The target is a DUF2293 domain-containing protein from Alphaproteobacteria: MVFLGLRQDWRDSAAVKWKEGPHMSRVDDLKAVLRRLVPDLPRYDEGAVLDHALHSRGLRMASAEAAAWLSLVAHARHVYTEYDDLIASGYDRDAARFFVVDDLNTALGDWGCRRRVSPEEIPVD

The starting binder is a nanobody (VHH): QVQLVESGGGLVQVGGSLRLSCVVSGSIFSRKIVGWYRQAPGKRREMVADISRSGYTVYAGSVKGRFTISRDNAKKTSYLQMNNVKPEDTGVYYCRLWGKDDYWGQGTQVTVSS

Predicted complex (target, then binder):
Amino acid sequence: MVFLGLRQDWRDSAAVKWKEGPHMSRVDDLKAVLRRLVPDLPRYDEGAVLDHALHSRGLRMASAEAAAWLSLVAHARHVYTEYDDLIASGYDRDAARFFVVDDLNTALGDWGCRRRVSPEEIPVD
Amino acid sequence: QVQLVESGGGLVQVGGSLRLSCVVSGSIFSRKIVGWYRQAPGKRREMVADISRSGYTVYAGSVKGRFTISRDNAKKTSYLQMNNVKPEDTGVYYCRLWGKDDYWGQGTQVTVSS
């Protein structure tokens, strides 16, 4: 969807008189949230976060802001910390969250995020 | 290349104290969870203590209250202070850096005598 000019855009859409603005999809909403939260997030990481937000059962009914945030934190936990290795080694989830919270916040900060998590805010799954 | 060198092992009397050190070559020390593990003859290597990069600690139940793990990121060194040692503390003590590429030292022997 590309607007070439205001007059031309609405005139080209005259055959469908009632439809002409772009509509934000949930994907577009999630992208907009992520770009505000983490402007320096690499494209590969953005793709993984979007996939998680769109396909996780517990996030389908969440707002785009909540889904994006929770997915971002889960992604950082899995990829940029030792959380999964700690769990595999027998740590309980609370201890693992305390072990990794500083690494997780470092990743968020590297991406330009001003928001930080406490250990209790880190998703366990 | 990352190398871990343990020192401070030796003979110690029951109820005594000993401090182990692990010096790590490489800047990755500050980014890693550091652990101390031990292995007695005929037994599996077991966790003694782990410390996060920010200083959060977890201990095996058998050493809680007697041992203290610490780290000095500027010196790239971890310490295990062993107090009130018992015969069951005898074994080879290994330093570990956690990660996708686990790094282990060669170990230092601790022997608790009666």

The site is mostly helical. The target presents a hydrophobic patch of L86, A95, F98, F99, V101 and the loop residue Y91, alongside S89 and the acidic E82, D85, D102 and D103. The binder meets it with I33 from CDR1, much of CDR2, and W98 from CDR3. Numbering is sequential along each chain, with no antibody scheme. All structures and binding effects here are computed predictions and may be mistaken.

## Trial 1: S54K

Problem: What does the mutation S54K do in the binder's CDR2?

Solution: Predicted affinity falls sharply from that of the starting design. S54 hydrogen-bonds to target D102, whereas the lysine variant has no reliable pose. Although its charge complements the aspartate, lysine may be too long for this close contact.

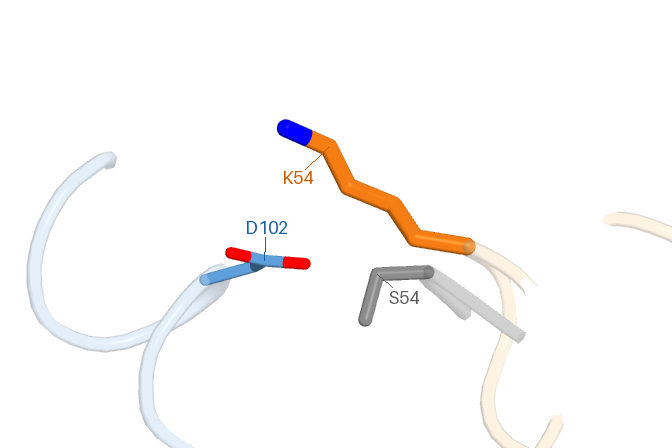
S54K beside target D102, with the old side chain gray, the new one orange and the target blue. The close-ups each come from a single predicted structure, whose polar contacts are dashed; the text goes by what most predictions agree on, which may be fewer bonds.

## Trial 2: G99A

Problem: Does adding a methyl group to CDR3 with G99A matter?

Solution: The mutation is predicted to be neutral and is not kept. Glycine grazes target E82 and D85, and alanine makes no lasting contact, so little seems to be at stake.

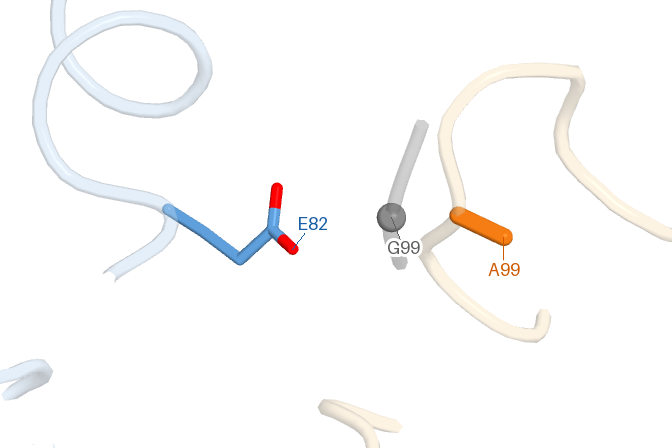
G99A near target E82.

## Trial 3: S52E

Problem: How does CDR2 respond to the acidic mutation S52E?

Solution: The design ranks far lower. S52 rests against target F99, and with glutamate the model cannot place the binder confidently. A larger, charged group probably suits neither that ring nor the nearby acids.

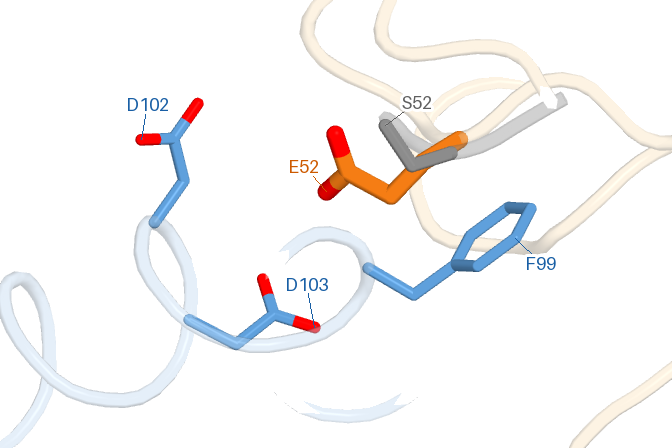
S52E with target F99, D102 and D103.

## Trial 4: Y56P

Problem: What follows from putting proline into CDR2 with Y56P?

Solution: It is expected to reduce affinity. Tyrosine lies against target F98 and F99, while the proline variant finds no clear pose. Lost aromatic packing or a constrained backbone could be responsible.

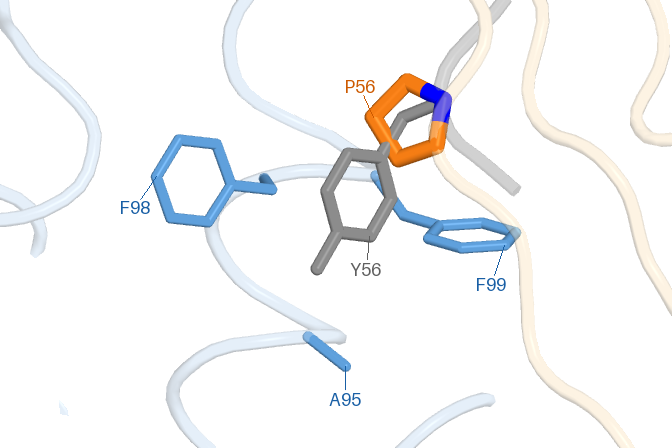
Y56P with target A95, F98 and F99.

## Trial 5: I33L

Problem: I33L exchanges a CDR1 residue for its isomer. What happens?

Solution: The design is less likely to bind, by the model. I33 touches target L86 and F99, but leucine leaves the pose uncertain. Since both are hydrophobic, the position of the branch may matter.

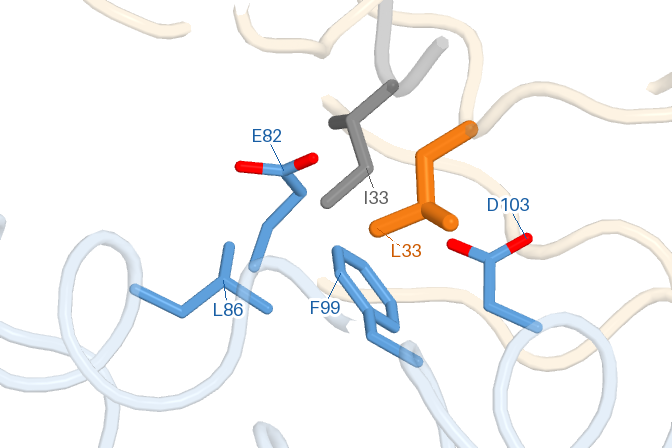
I33L among target E82, L86, F99 and D103.

## Trial 6: I28D

Problem: What does a negative charge in CDR1, I28D, do?

Solution: Predicted affinity rises, and this becomes the best design so far. Neither residue holds a contact with the target. Elsewhere, binder R53 gains a salt bridge to target E82, and binder I33 loses contact with target L86. The effect is presumably indirect, perhaps through a shift in the loops.

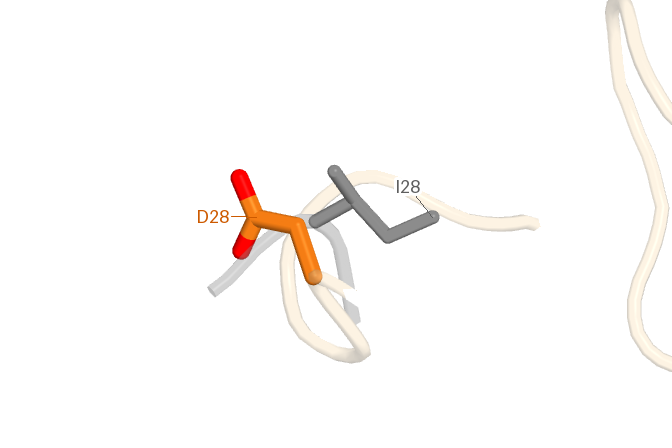
I28D, with no target residue close enough to draw.

## Trial 7: R53S, V58N, D102G

Problem: With I28D carried forward, how do R53S and V58N in CDR2 fare alongside D102G in the binder's CDR3?

Solution: Predicted affinity holds about level, and none is kept. Position 53 trades salt bridges to target E82 and D103 for a hydrogen bond to D103. N58 keeps valine's contacts with target Y91 and F99 and adds a hydrogen bond to Y91. Binder position 102 has no steady partner either way. Binder R31 gains a salt bridge to target D110, and I33 regains target L86, so gains may offset losses.

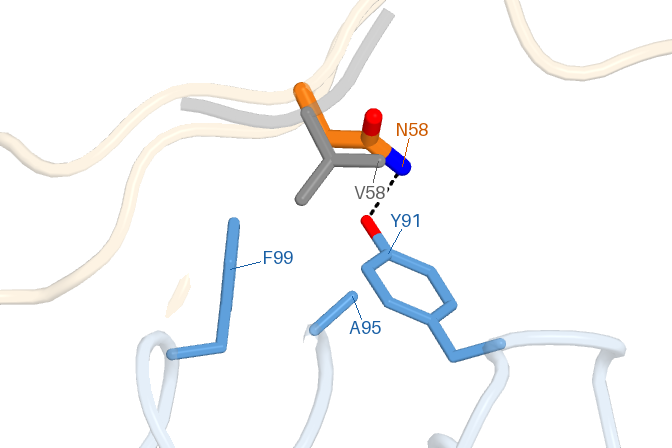
V58N with target Y91, A95 and F99.

## Trial 8: I51V

Problem: Does shortening a CDR2 side chain with I51V make a difference?

Solution: The design ranks about the same, so isoleucine stays. Both residues only brush target F99, which suggests that the extra carbon contributes little.

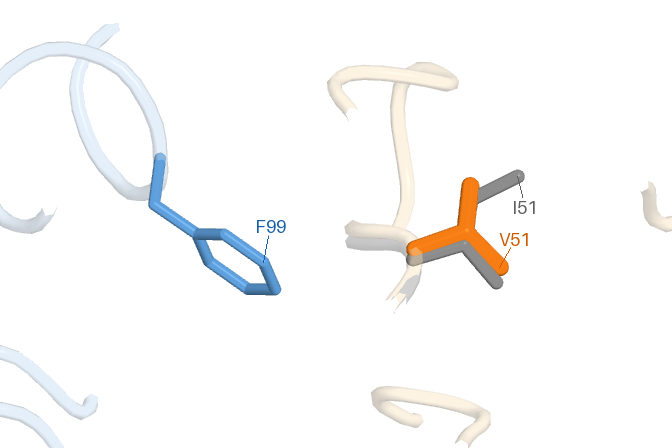
I51V near target F99.

## Trial 9: I33M, D50Y, Y56R

Problem: What comes of combining I33M in CDR1 with D50Y and Y56R in CDR2?

Solution: The set is predicted to be strongly deleterious. Beforehand, I33 meets target E82 and F99, D50 hydrogen-bonds to target Y91, and Y56 covers target F98 and F99. Afterward there is no dependable pose, and this trial cannot say which mutation is responsible.

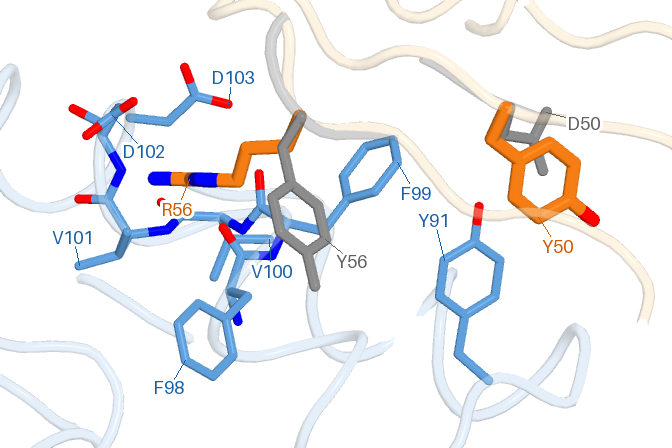
D50Y and Y56R laid onto the earlier design's pose, with target residues including Y91, F98, F99 and D102.

## Trial 10: D50G

Problem: What if D50G removes a CDR2 side chain altogether?

Solution: Predicted affinity falls steeply. D50 sits against target Y91 and F99 and hydrogen-bonds to the tyrosine, while glycine yields no convincing complex. That bond may help orient the binder on the aromatic patch.

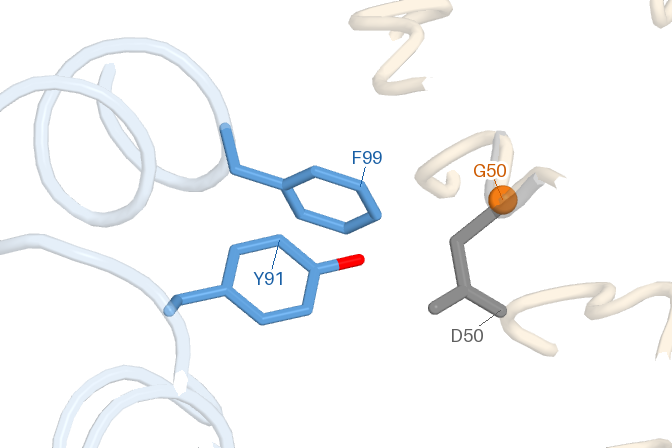
D50G laid onto the earlier design's pose, beside target Y91 and F99.

## Trial 11: S54R, Y56F, G99K

Problem: How do S54R and Y56F in CDR2 behave together with G99K in CDR3?

Solution: By the model, this design is far less likely to bind. The original residues bond to target D102, lean on target F98 and F99, and skim target E82 and D85, respectively. The variant cannot be placed reliably. S54R resembles the earlier S54K, but its share is not isolated.

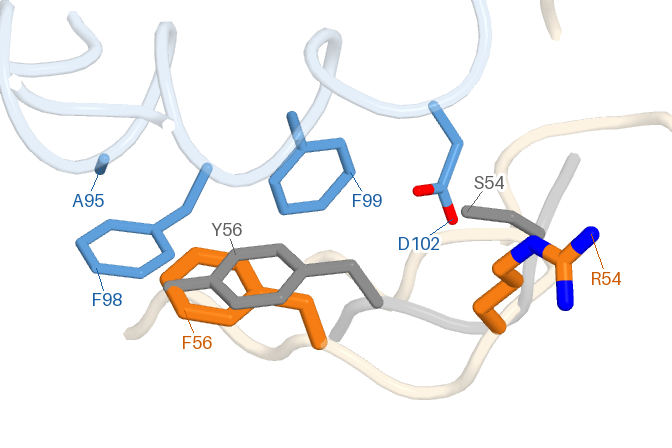
Y56F and S54R with target A95, F98, F99 and D102.

## Trial 12: S54G

Problem: What does going smaller in CDR2, with S54G, do?

Solution: The design ranks lower. Serine's hydrogen bond to target D102 disappears, and glycine scarcely reaches that residue. Together with S54K, this suggests a preference for a small side chain that can hydrogen-bond.

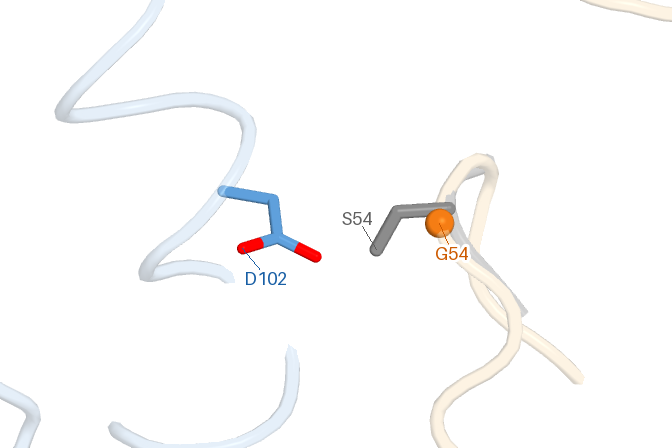
S54G beside target D102.

## Trial 13: I51V, Y56R, V58Y

Problem: What happens when CDR2 takes I51V, Y56R and V58Y at once?

Solution: Predicted affinity rises greatly, and all three enter the best design so far. V51, like isoleucine, only brushes target F99. R56 keeps tyrosine's contacts with target F98 and F99, reaches V101 and forms a salt bridge with target D102. Y58 adds target A95 to valine's contacts with Y91 and F99. The wider coverage plausibly explains the gain, though this trial alone cannot divide the credit. Y56R also appears in trial 9, which shifts suspicion there toward its companions.

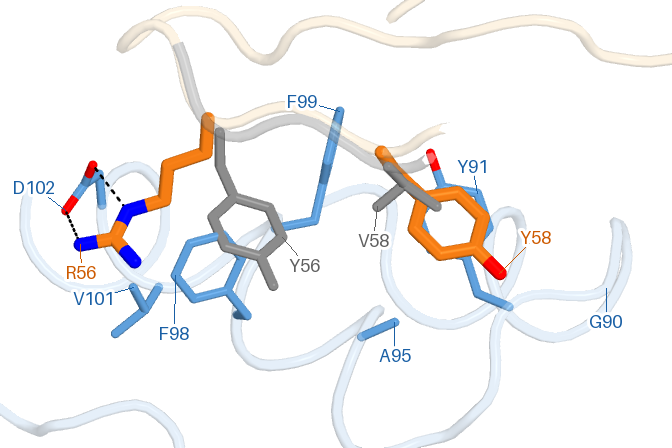
Y56R and V58Y with target residues including Y91, A95, F98, F99, V101 and D102.

## Trial 14: R56Y

Problem: With V51 and Y58 in place, what does the reverse mutation R56Y do?

Solution: It is expected to reduce affinity, so arginine stays. Tyrosine still meets target F98 and F99 but gives up target V101 and the salt bridge to D102. This isolates a contribution from arginine, whose long stem probably packs on the rings while its charged tip reaches the acid.

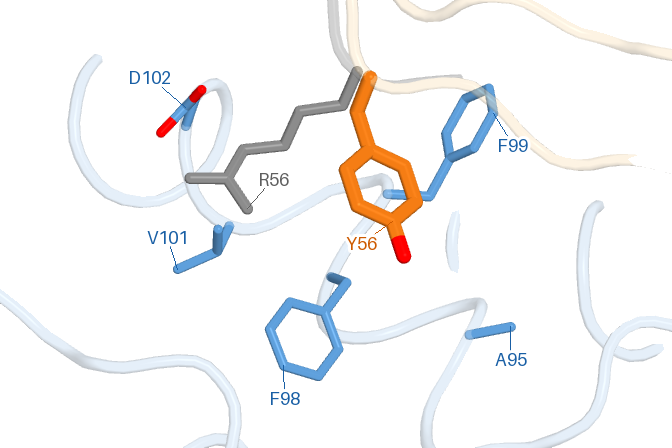
R56Y with target A95, F98, F99, V101 and D102.

## Trial 15: R53D

Problem: How does a charge reversal in CDR2, R53D, turn out?

Solution: The design ranks much lower. Arginine forms salt bridges with target E82 and D103, while aspartate holds no contact. Serine is tolerated here within the combination of trial 7, so repulsion between acids may add to the cost of the lost bridges.

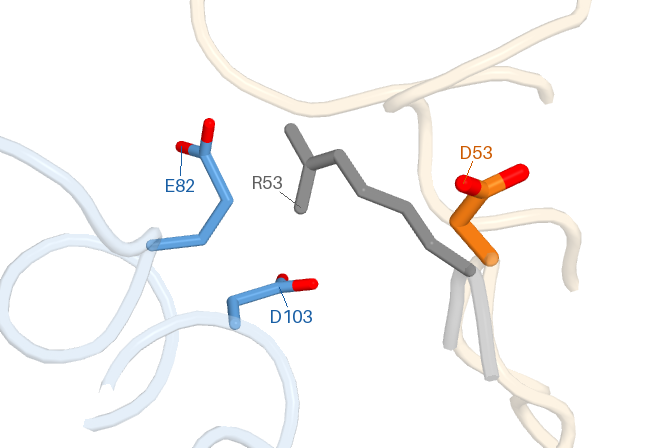
R53D with target E82 and D103.

## Trial 16: W98M

Problem: W98M swaps one hydrophobic CDR3 residue for another. What is the effect?

Solution: A large fall in predicted affinity follows. Tryptophan rests on target L86, and with methionine no trustworthy pose emerges. A broad, rigid ring may give support that a flexible chain cannot.

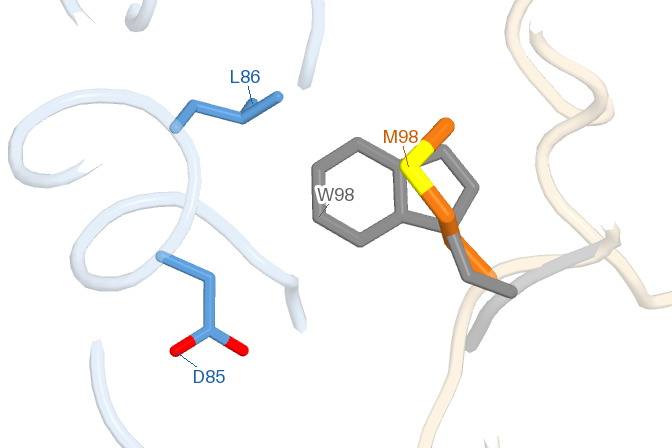
W98M laid onto the earlier design's pose, near target D85 and L86.

## Trial 17: D101P

Problem: What does proline do in CDR3, as D101P?

Solution: It is expected to enhance affinity and joins the best design so far. Neither residue steadily touches the target. However, binder K100 gains a salt bridge to target D85, and binder R56 gains a hydrogen bond to the backbone of target F98. Proline may steady the loop, or losing a negative charge may ease the approach to an acidic site.

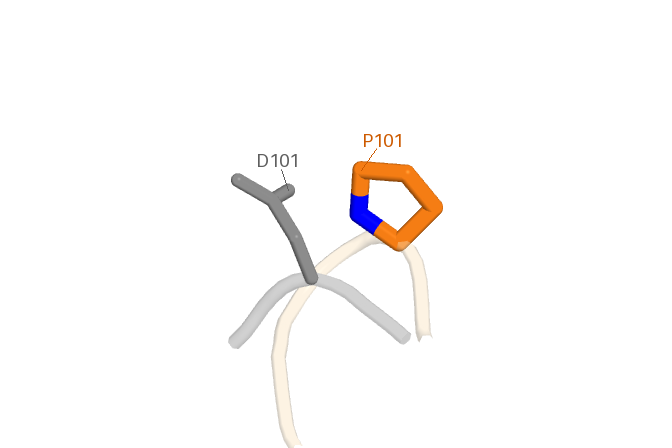
D101P, with the old binder laid onto the new pose and no target residue close enough to draw.

## Trial 18: D50P

Problem: What does proline do in CDR2, as D50P?

Solution: The mutation is predicted to be highly deleterious and is dropped. Aspartate bonds to target Y91 and touches F99, whereas the proline variant has no settled pose. As with glycine, the missing hydrogen bond is a likely cause, perhaps compounded by backbone strain.

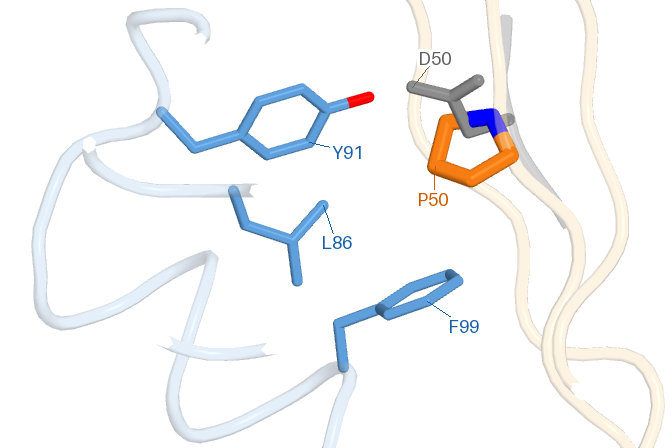
D50P with target L86, Y91 and F99.

## What the target wants

The best design overall carries I28D, I51V, Y56R, V58Y and D101P. It ranks far higher than the start, and its interface is predicted with confidence.

Its sequence is: QVQLVESGGGLVQVGGSLRLSCVVSGSDFSRKIVGWYRQAPGKRREMVADVSRSGRTYYAGSVKGRFTISRDNAKKTSYLQMNNVKPEDTGVYYCRLWGKPDYWGQGTQVTVSS

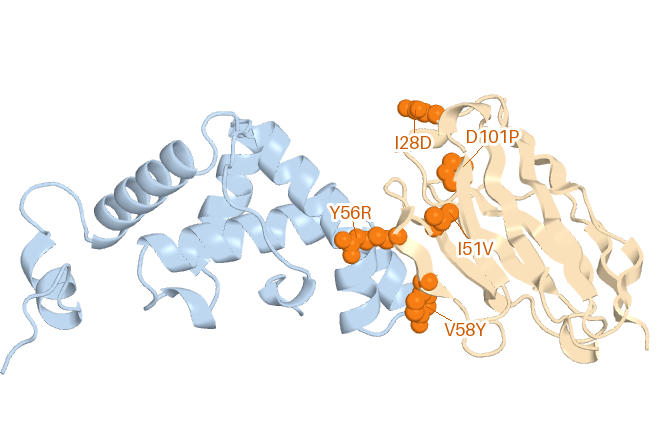
The whole final complex, with the target pale blue, the binder pale orange and the side chains that differ from the start as orange spheres.

The predictions favor a binder whose CDR2 covers the target's Y91, F98 and F99 while pairing with the surrounding acids. At close range they favor short polar side chains: binder D50 bonding to target Y91, S52 against target F99, and S54 bonding to target D102. Arginine suits binder position 53, between target E82 and D103, and position 56, where it combines packing with a salt bridge.

For hydrophobic contact, the model prefers isoleucine at binder position 33 and tryptophan at 98. Tyrosine at 58 extends the coverage, although it is never tested alone. Off the interface, binder D28 and P101 are favored, apparently indirectly, and the latter comes with a salt bridge from binder K100 to target D85.

In the binder, the predictions argue against replacing D50, putting acids at 52 or 53, placing proline at 56, or using lysine or glycine at 54. Even on this acidic site, positive charge appears to help only where the side chain fits.